# Tuning a minibinder against a putative restriction endonuclease domain

The surface this binder covers consists mostly of β-strands and neighboring loops, with exposed valine and isoleucine side chains bordered by polar and charged ones. It belongs to a putative restriction endonuclease domain-containing protein from Actinomycetes.

Target sequence: MFVTPQASFHMRALSLLESGLRRTLPGDLRVRREMSVVLGRAQRPEPDLIVIRASAEQDPGQTFYRAEDVLLVAEVVSPESRDRDRKRKPLLYAEAGIPHFWLVENDSGHPVVNAYKFDEVTRSYVIIGVHQEILKTSVPFTVDIDLTEIDLL

Starting minibinder, 88 residues: HLSPEEEEQRLKRRMAAVTRREMAKLEAFMRAEKAPEEFFERLGGVRAKLEEAERRNEPPARFKEIFIELMELARQVMPDAPMRRKAQ

Backbone model:
Amino acid sequence: MFVTPQASFHMRALSLLESGLRRTLPGDLRVRREMSVVLGRAQRPEPDLIVIRASAEQDPGQTFYRAEDVLLVAEVVSPESRDRDRKRKPLLYAEAGIPHFWLVENDSGHPVVNAYKFDEVTRSYVIIGVHQEILKTSVPFTVDIDLTEIDLL
Amino acid sequence: HLSPEEEEQRLKRRMAAVTRREMAKLEAFMRAEKAPEEFFERLGGVRAKLEEAERRNEPPARFKEIFIELMELARQVMPDAPMRRKAQ
């Protein structure tokens, strides 16, 4: 089975972000992948990557986290749903009040991280940064990721 | 005690204020980065939509749509890569 260039980008971008986030993440936060997040009775997405409060780990057998325990959702755009990922996913997470959202796009094999912060007045995301090559910020927490390292994965 | 109509008007004023704050931030960024004129034309279009929504007393959902349109414009303008932009 062959992995398409876009599918390979998806796996490599997630690996880069997970290890990069874990490197600088405050001790009271955790990085998780492919865990369900309950947004409402009918809404249980499995985001590509989340950052949760460590206190959300209450039961070793738990199979989900609650939206109020999620600080950041990151989604890597897939080729099958590119426009929906850019439009629908921000609306979904904003309606749940998740404080931060990253949309990670593939620009010719290079990750572009679009960083958003929840705005309570509009109940929508405000873009606060577009990061290429280097993702360095203190919002929502300390992050310092050399995005060009995706070329080594 | 505010009526439902008064609460809605207050909300729309606050949504418009947030939108105008973000428009001003984007415009300042675009001028500093010497963005192409087409982006200024698109920003003017968003401003016109907001003014129209206010004049027509549109529902809050319309104000949210306009805000989201502004955020998409901002995403297209705001790269953070030194190689793709000549900051100053």

Nothing here is measured: the structures are predictions, and every change in binding is a computational model's assessment of them.

At the start, the binder's third helix supplies most of the interface. Its K64 hydrogen-bonds to the backbone of target R123, while F67, M71 and M78 lie along the target from T122 to V130. Binder R75 forms a salt bridge with target E105, and A81 meets target Q132. From the first helix, R14, M15 and V18 cover the target loop at V121 and T122.

## 1. E41Q

E41Q leaves predicted affinity about where it was, and the swap is not kept. This position is on the binder's second helix, where neither glutamate nor glutamine makes a lasting contact with the target.

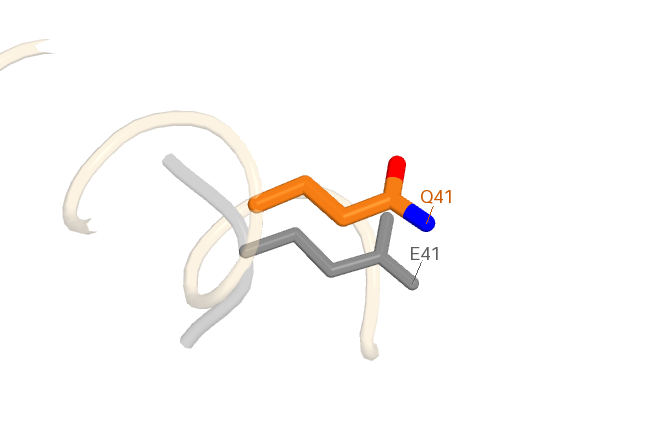
E41Q, with the old side chain in gray and the new in orange; target residues, blue in the close-ups, are too distant to appear here. These views use one predicted model apiece and draw its polar contacts as dashes; some don't hold up in repeat predictions, and the text doesn't count them.

## 2. A81S

A81S scores level with the starting design, which stays in place. Alanine on the third helix rests against target Q132, whereas serine only grazes Q132 and V130. Binder P82 gains contact with target D107 and V112, and binder R85 pairs with D107, without any net benefit.

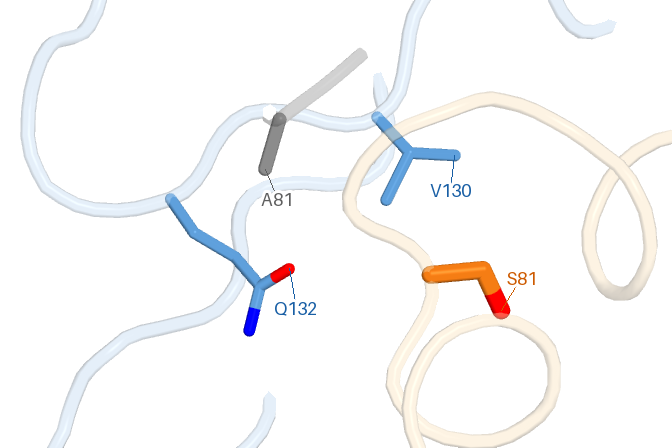
A81S beside target V130 and Q132, with the old binder overlaid on the new pose.

## 3. M71Q+P82N

M71Q+P82N comes out ahead in the prediction and becomes the best design so far. On the third helix, Q71 keeps methionine's contact with target V126 and adds a hydrogen bond to the backbone of I127. An amide can suit an exposed strand, where backbone groups may be free to pair.

Binder P82 only brushes target E133, and N82 has no regular partner. Elsewhere, salt bridges appear from binder E72 to target R86 and from binder K86 to target E133, while binder V18 loses target T122. The new polar contacts may explain the gain, but neither swap can be credited alone.

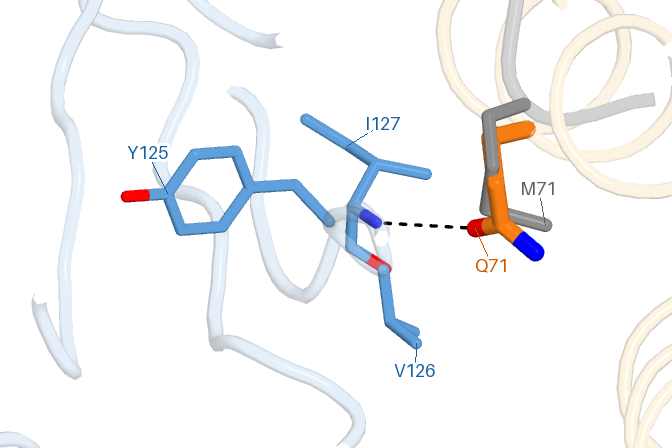
M71Q with target Y125, V126 and I127.

## 4. M83E

The predicted effect of M83E is neutral, so methionine stays. Neither side chain engages the target from this spot late in the third helix. The bridge from binder E72 to target R86 disappears, which suggests that it contributes little.

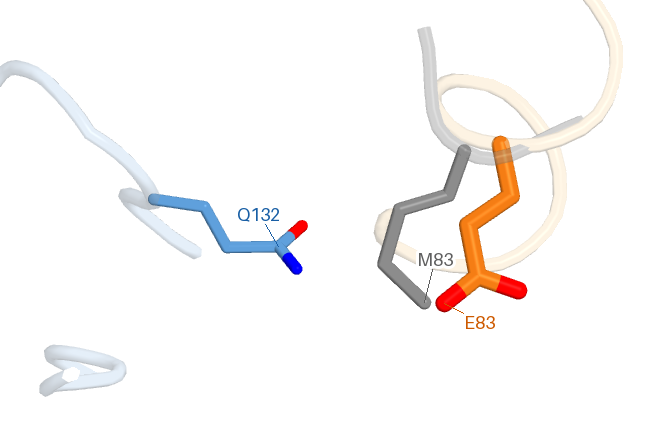
M83E with target Q132.

## 5. F67Y+I68E

F67Y+I68E is far inferior by the score and is dropped. Binder F67 lies against target T122, S124 and V126, while tyrosine trades V126 for D119. Next door on the third helix, I68 only skims target L91 and S124, whereas glutamate sits against S124 and hydrogen-bonds to it.

Binder K64 also gains hydrogen bonds to target S124 and the T122 backbone, and binder E72 loses its bridge. The added bonds may fail to repay the lost nonpolar contact and the cost of stripping water from polar groups, though the blame cannot be divided between the swaps.

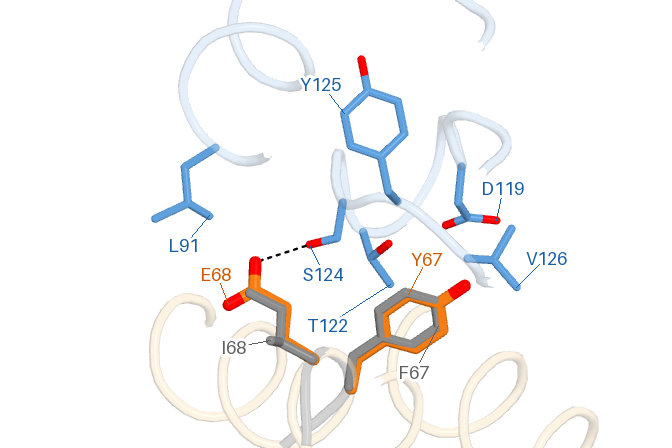
F67Y+I68E among target L91, D119, T122, S124 and V126.

## 6. F67T

F67T is expected to reduce affinity sharply, so phenylalanine stays. The much smaller threonine reaches target T122 but neither S124 nor V126. The binder's first helix picks up contacts, but its M78 loses target G129, and its E72 and K86 lose their salt bridges. Together with the previous mutant, this suggests that the site prefers a large, wholly nonpolar side chain that reaches V126.

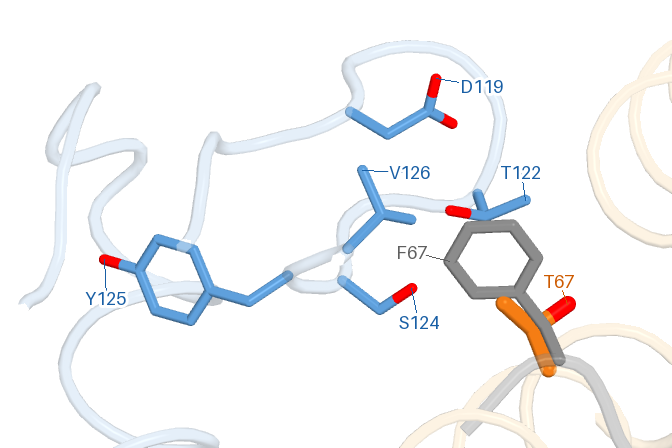
F67T with target D119, T122, S124, Y125 and V126.

## 7. A74E

A74E falls far behind in the prediction and is rejected. The third-helix alanine lightly touches target I127. The mutant cannot be placed reliably on the target, so there are no new contacts to interpret. One possibility is that a longer, charged side chain fits poorly beside this hydrophobic stretch.

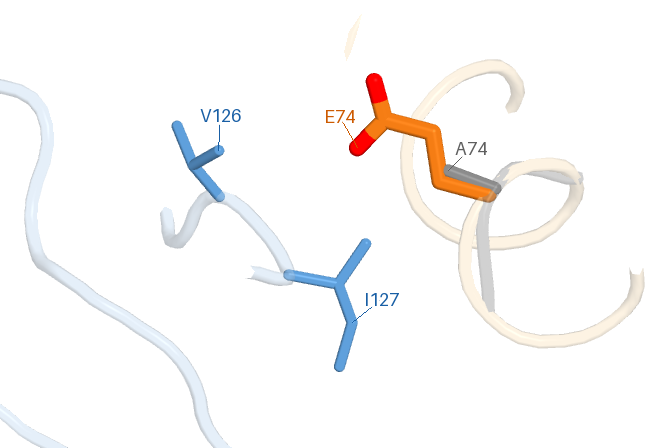
A74E near target V126 and I127, with the mutant overlaid on the earlier design's pose.

## 8. N82Q

N82Q roughly ties with the best design so far in the prediction and is not adopted. Unlike the unpartnered asparagine, the longer glutamine hydrogen-bonds to target Q132 and the V130 backbone. Such bonds at the rim of an interface compete with water, which may be why they add so little.

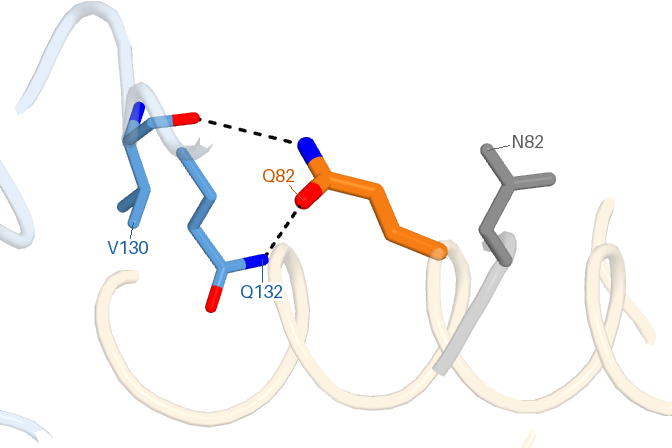
N82Q with target V130 and Q132, the old binder superimposed on the new pose.

## 9. D80S

D80S makes no appreciable difference to the score, and aspartate remains. Neither residue at this third-helix position holds on to the target. Binder E72 again parts from target R86 at no evident cost.

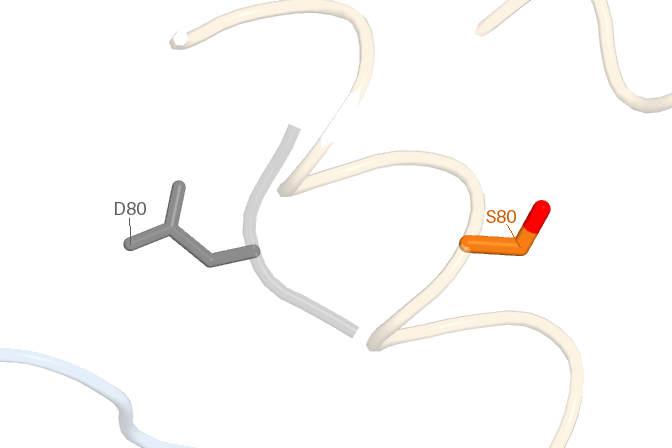
D80S, with the old binder overlaid on the new pose and no target residue near enough to draw.

## 10. R21K+M83K

Affinity is expected to hold steady with R21K+M83K, and neither swap is carried forward. Position 21 on the first helix has no stable target contact with either side chain. K83, replacing an unengaged methionine, just reaches target D107 but forms no salt bridge.

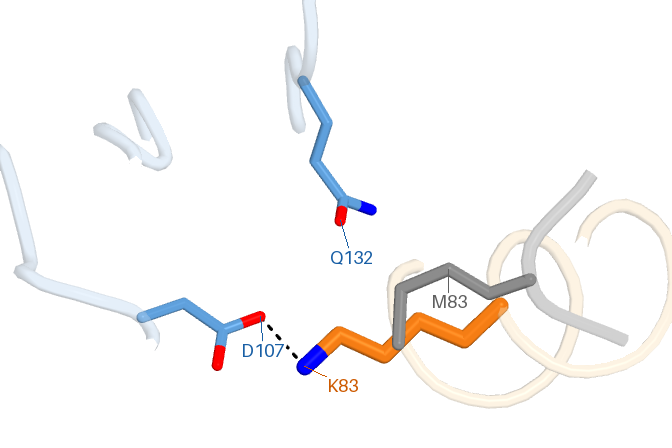
M83K with target D107 and Q132.

## 11. K64S+I68H

The predicted effect of K64S+I68H is strongly negative, and the pair is discarded. Serine loses lysine's hydrogen bond to the target R123 backbone and only brushes S124. Histidine, like isoleucine, makes glancing contact with target L91 and S124.

Binder M15 and M78 lose target T122 and I127, respectively, although binder V18 regains T122 and R21 pairs with target D119. Losing the lysine's anchor plausibly loosens the fit, but the histidine could also be responsible.

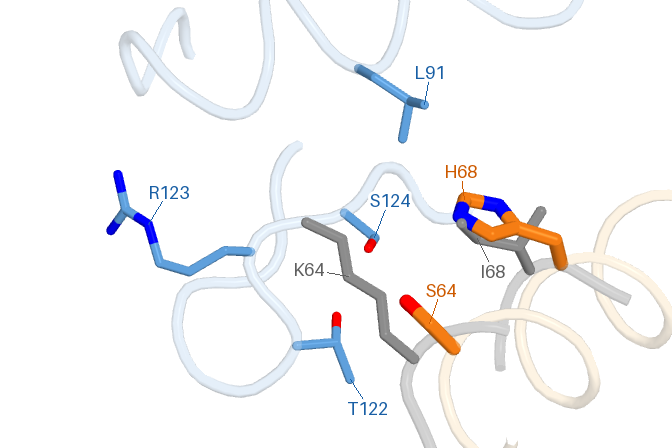
K64S+I68H with target L91, T122, R123 and S124.

## 12. L11N+N82Q

L11N+N82Q comes out about even in the prediction and is set aside. On the first helix, asparagine gives up leucine's faint contact with target V121, which binder M15 now touches. Q82 again bonds to target Q132 and the V130 backbone with no evident reward.

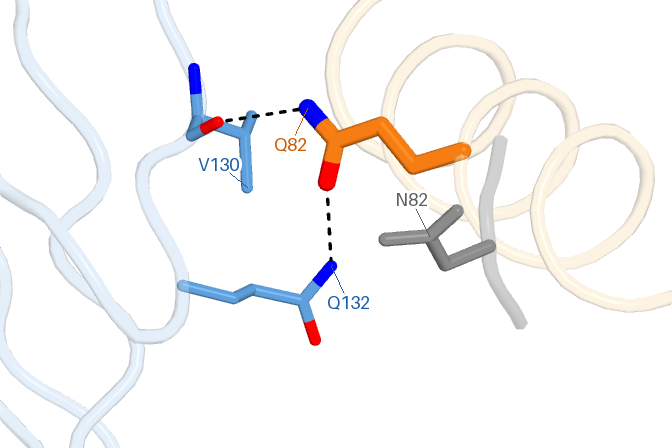
N82Q near target V130 and Q132, with the old binder aligned to the new pose.

## 13. P79F

P79F is superior by the score and joins M71Q+P82N in the best design so far. Proline, late in the third helix, hardly reaches target V130 and Q132. Phenylalanine settles against both and extends to V112, while binder N82 gains a hydrogen bond to the V130 backbone. The likeliest explanation is that the ring shields the exposed valines from water, extending the hydrophobic interface.

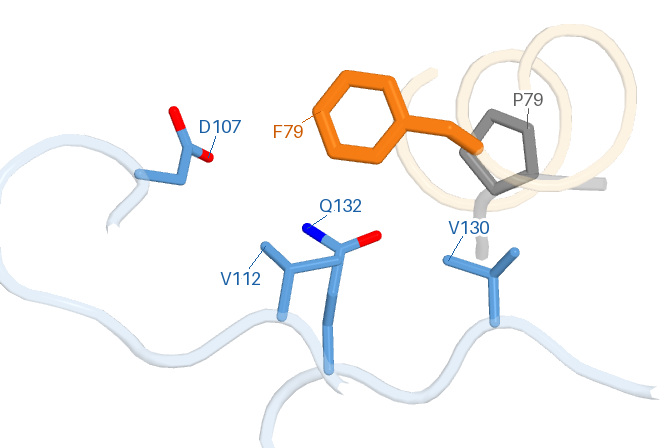
P79F with target D107, V112, V130 and Q132.

## 14. V18R+I68T

V18R+I68T has essentially no predicted effect and is not retained. On the first helix, arginine preserves valine's contact with target V121 and adds a salt bridge to D119. T68 grazes target S124 but no longer L91, and binder K64 now leans on S124. The bridge may be worth little, or the swaps may offset each other.

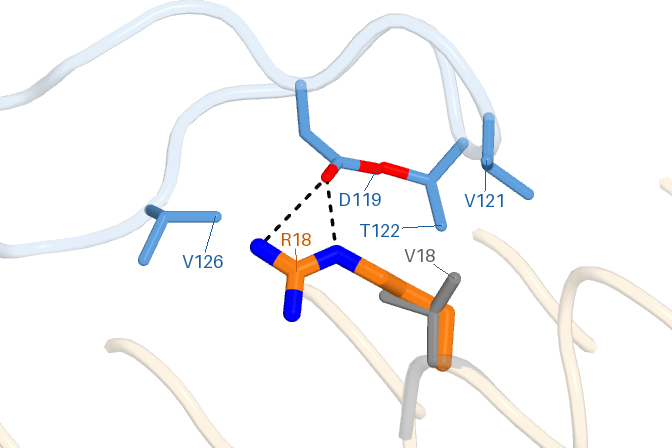
V18R with target D119, V121, T122 and V126.

## 15. Q71M

The reversion Q71M scores on a par with the best design so far, so glutamine stays. Methionine still touches target V126, but the bond to the I127 backbone goes, as does binder E72's bridge, while binder V18 recovers target T122. With F79 present, that hydrogen bond appears dispensable, a reason for caution in crediting it for the earlier gain.

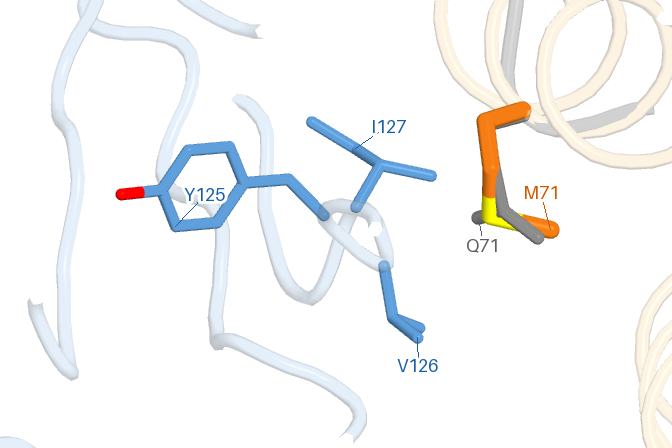
Q71M with target Y125, V126 and I127.

## 16. R21H

R21H is expected neither to enhance nor to reduce affinity, and arginine is kept. In this design the first-helix arginine has only marginal contact with target D119, so histidine probably gives up little by having none.

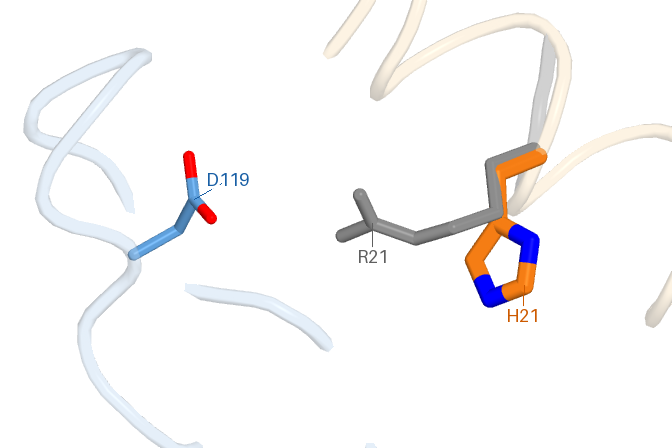
R21H with target D119.

## What this target wants from a binder

The best design overall carries M71Q+P79F+P82N and comes out far ahead of the start in the prediction, with a confidently modelled interface.

Final sequence: HLSPEEEEQRLKRRMAAVTRREMAKLEAFMRAEKAPEEFFERLGGVRAKLEEAERRNEPPARFKEIFIELQELARQVMFDANMRRKAQ

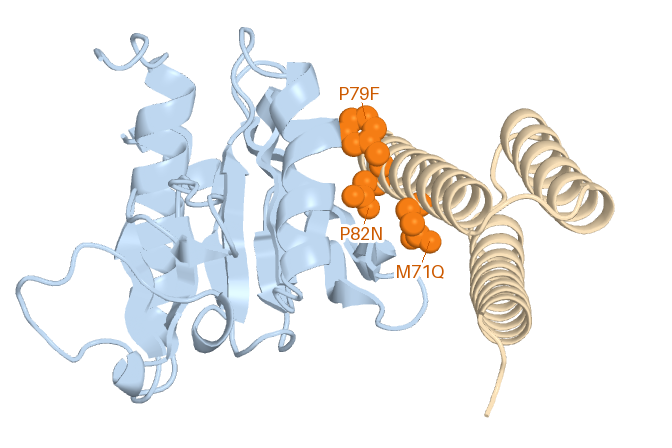
The final complex, with the target in pale blue, the binder in pale orange and side chains that differ from the start as orange spheres.

The predictions favor a helix that lays large nonpolar side chains along the target's strands. Binder F67 covers target T122, S124 and V126, M78 covers target I127, G129 and V130, and F79 covers target V112, V130 and Q132. Single swaps support both phenylalanines, while the case for M78 rests on its contacts. Binder position 71 accepts glutamine or methionine against target V126.

Around this core, the favored design keeps binder K64 bonded to the target R123 backbone, R75 paired with target E105, and the first helix over target V121 and T122. Extra polar contacts from binder positions 18 and 82 bring no clear predicted gain.

The predictions argue against shrinking binder F67 to threonine, putting glutamate in place of the small A74, and the pairs F67Y+I68E and K64S+I68H. On this surface, they favor covering exposed hydrophobic residues over collecting hydrogen bonds and salt bridges at the rim.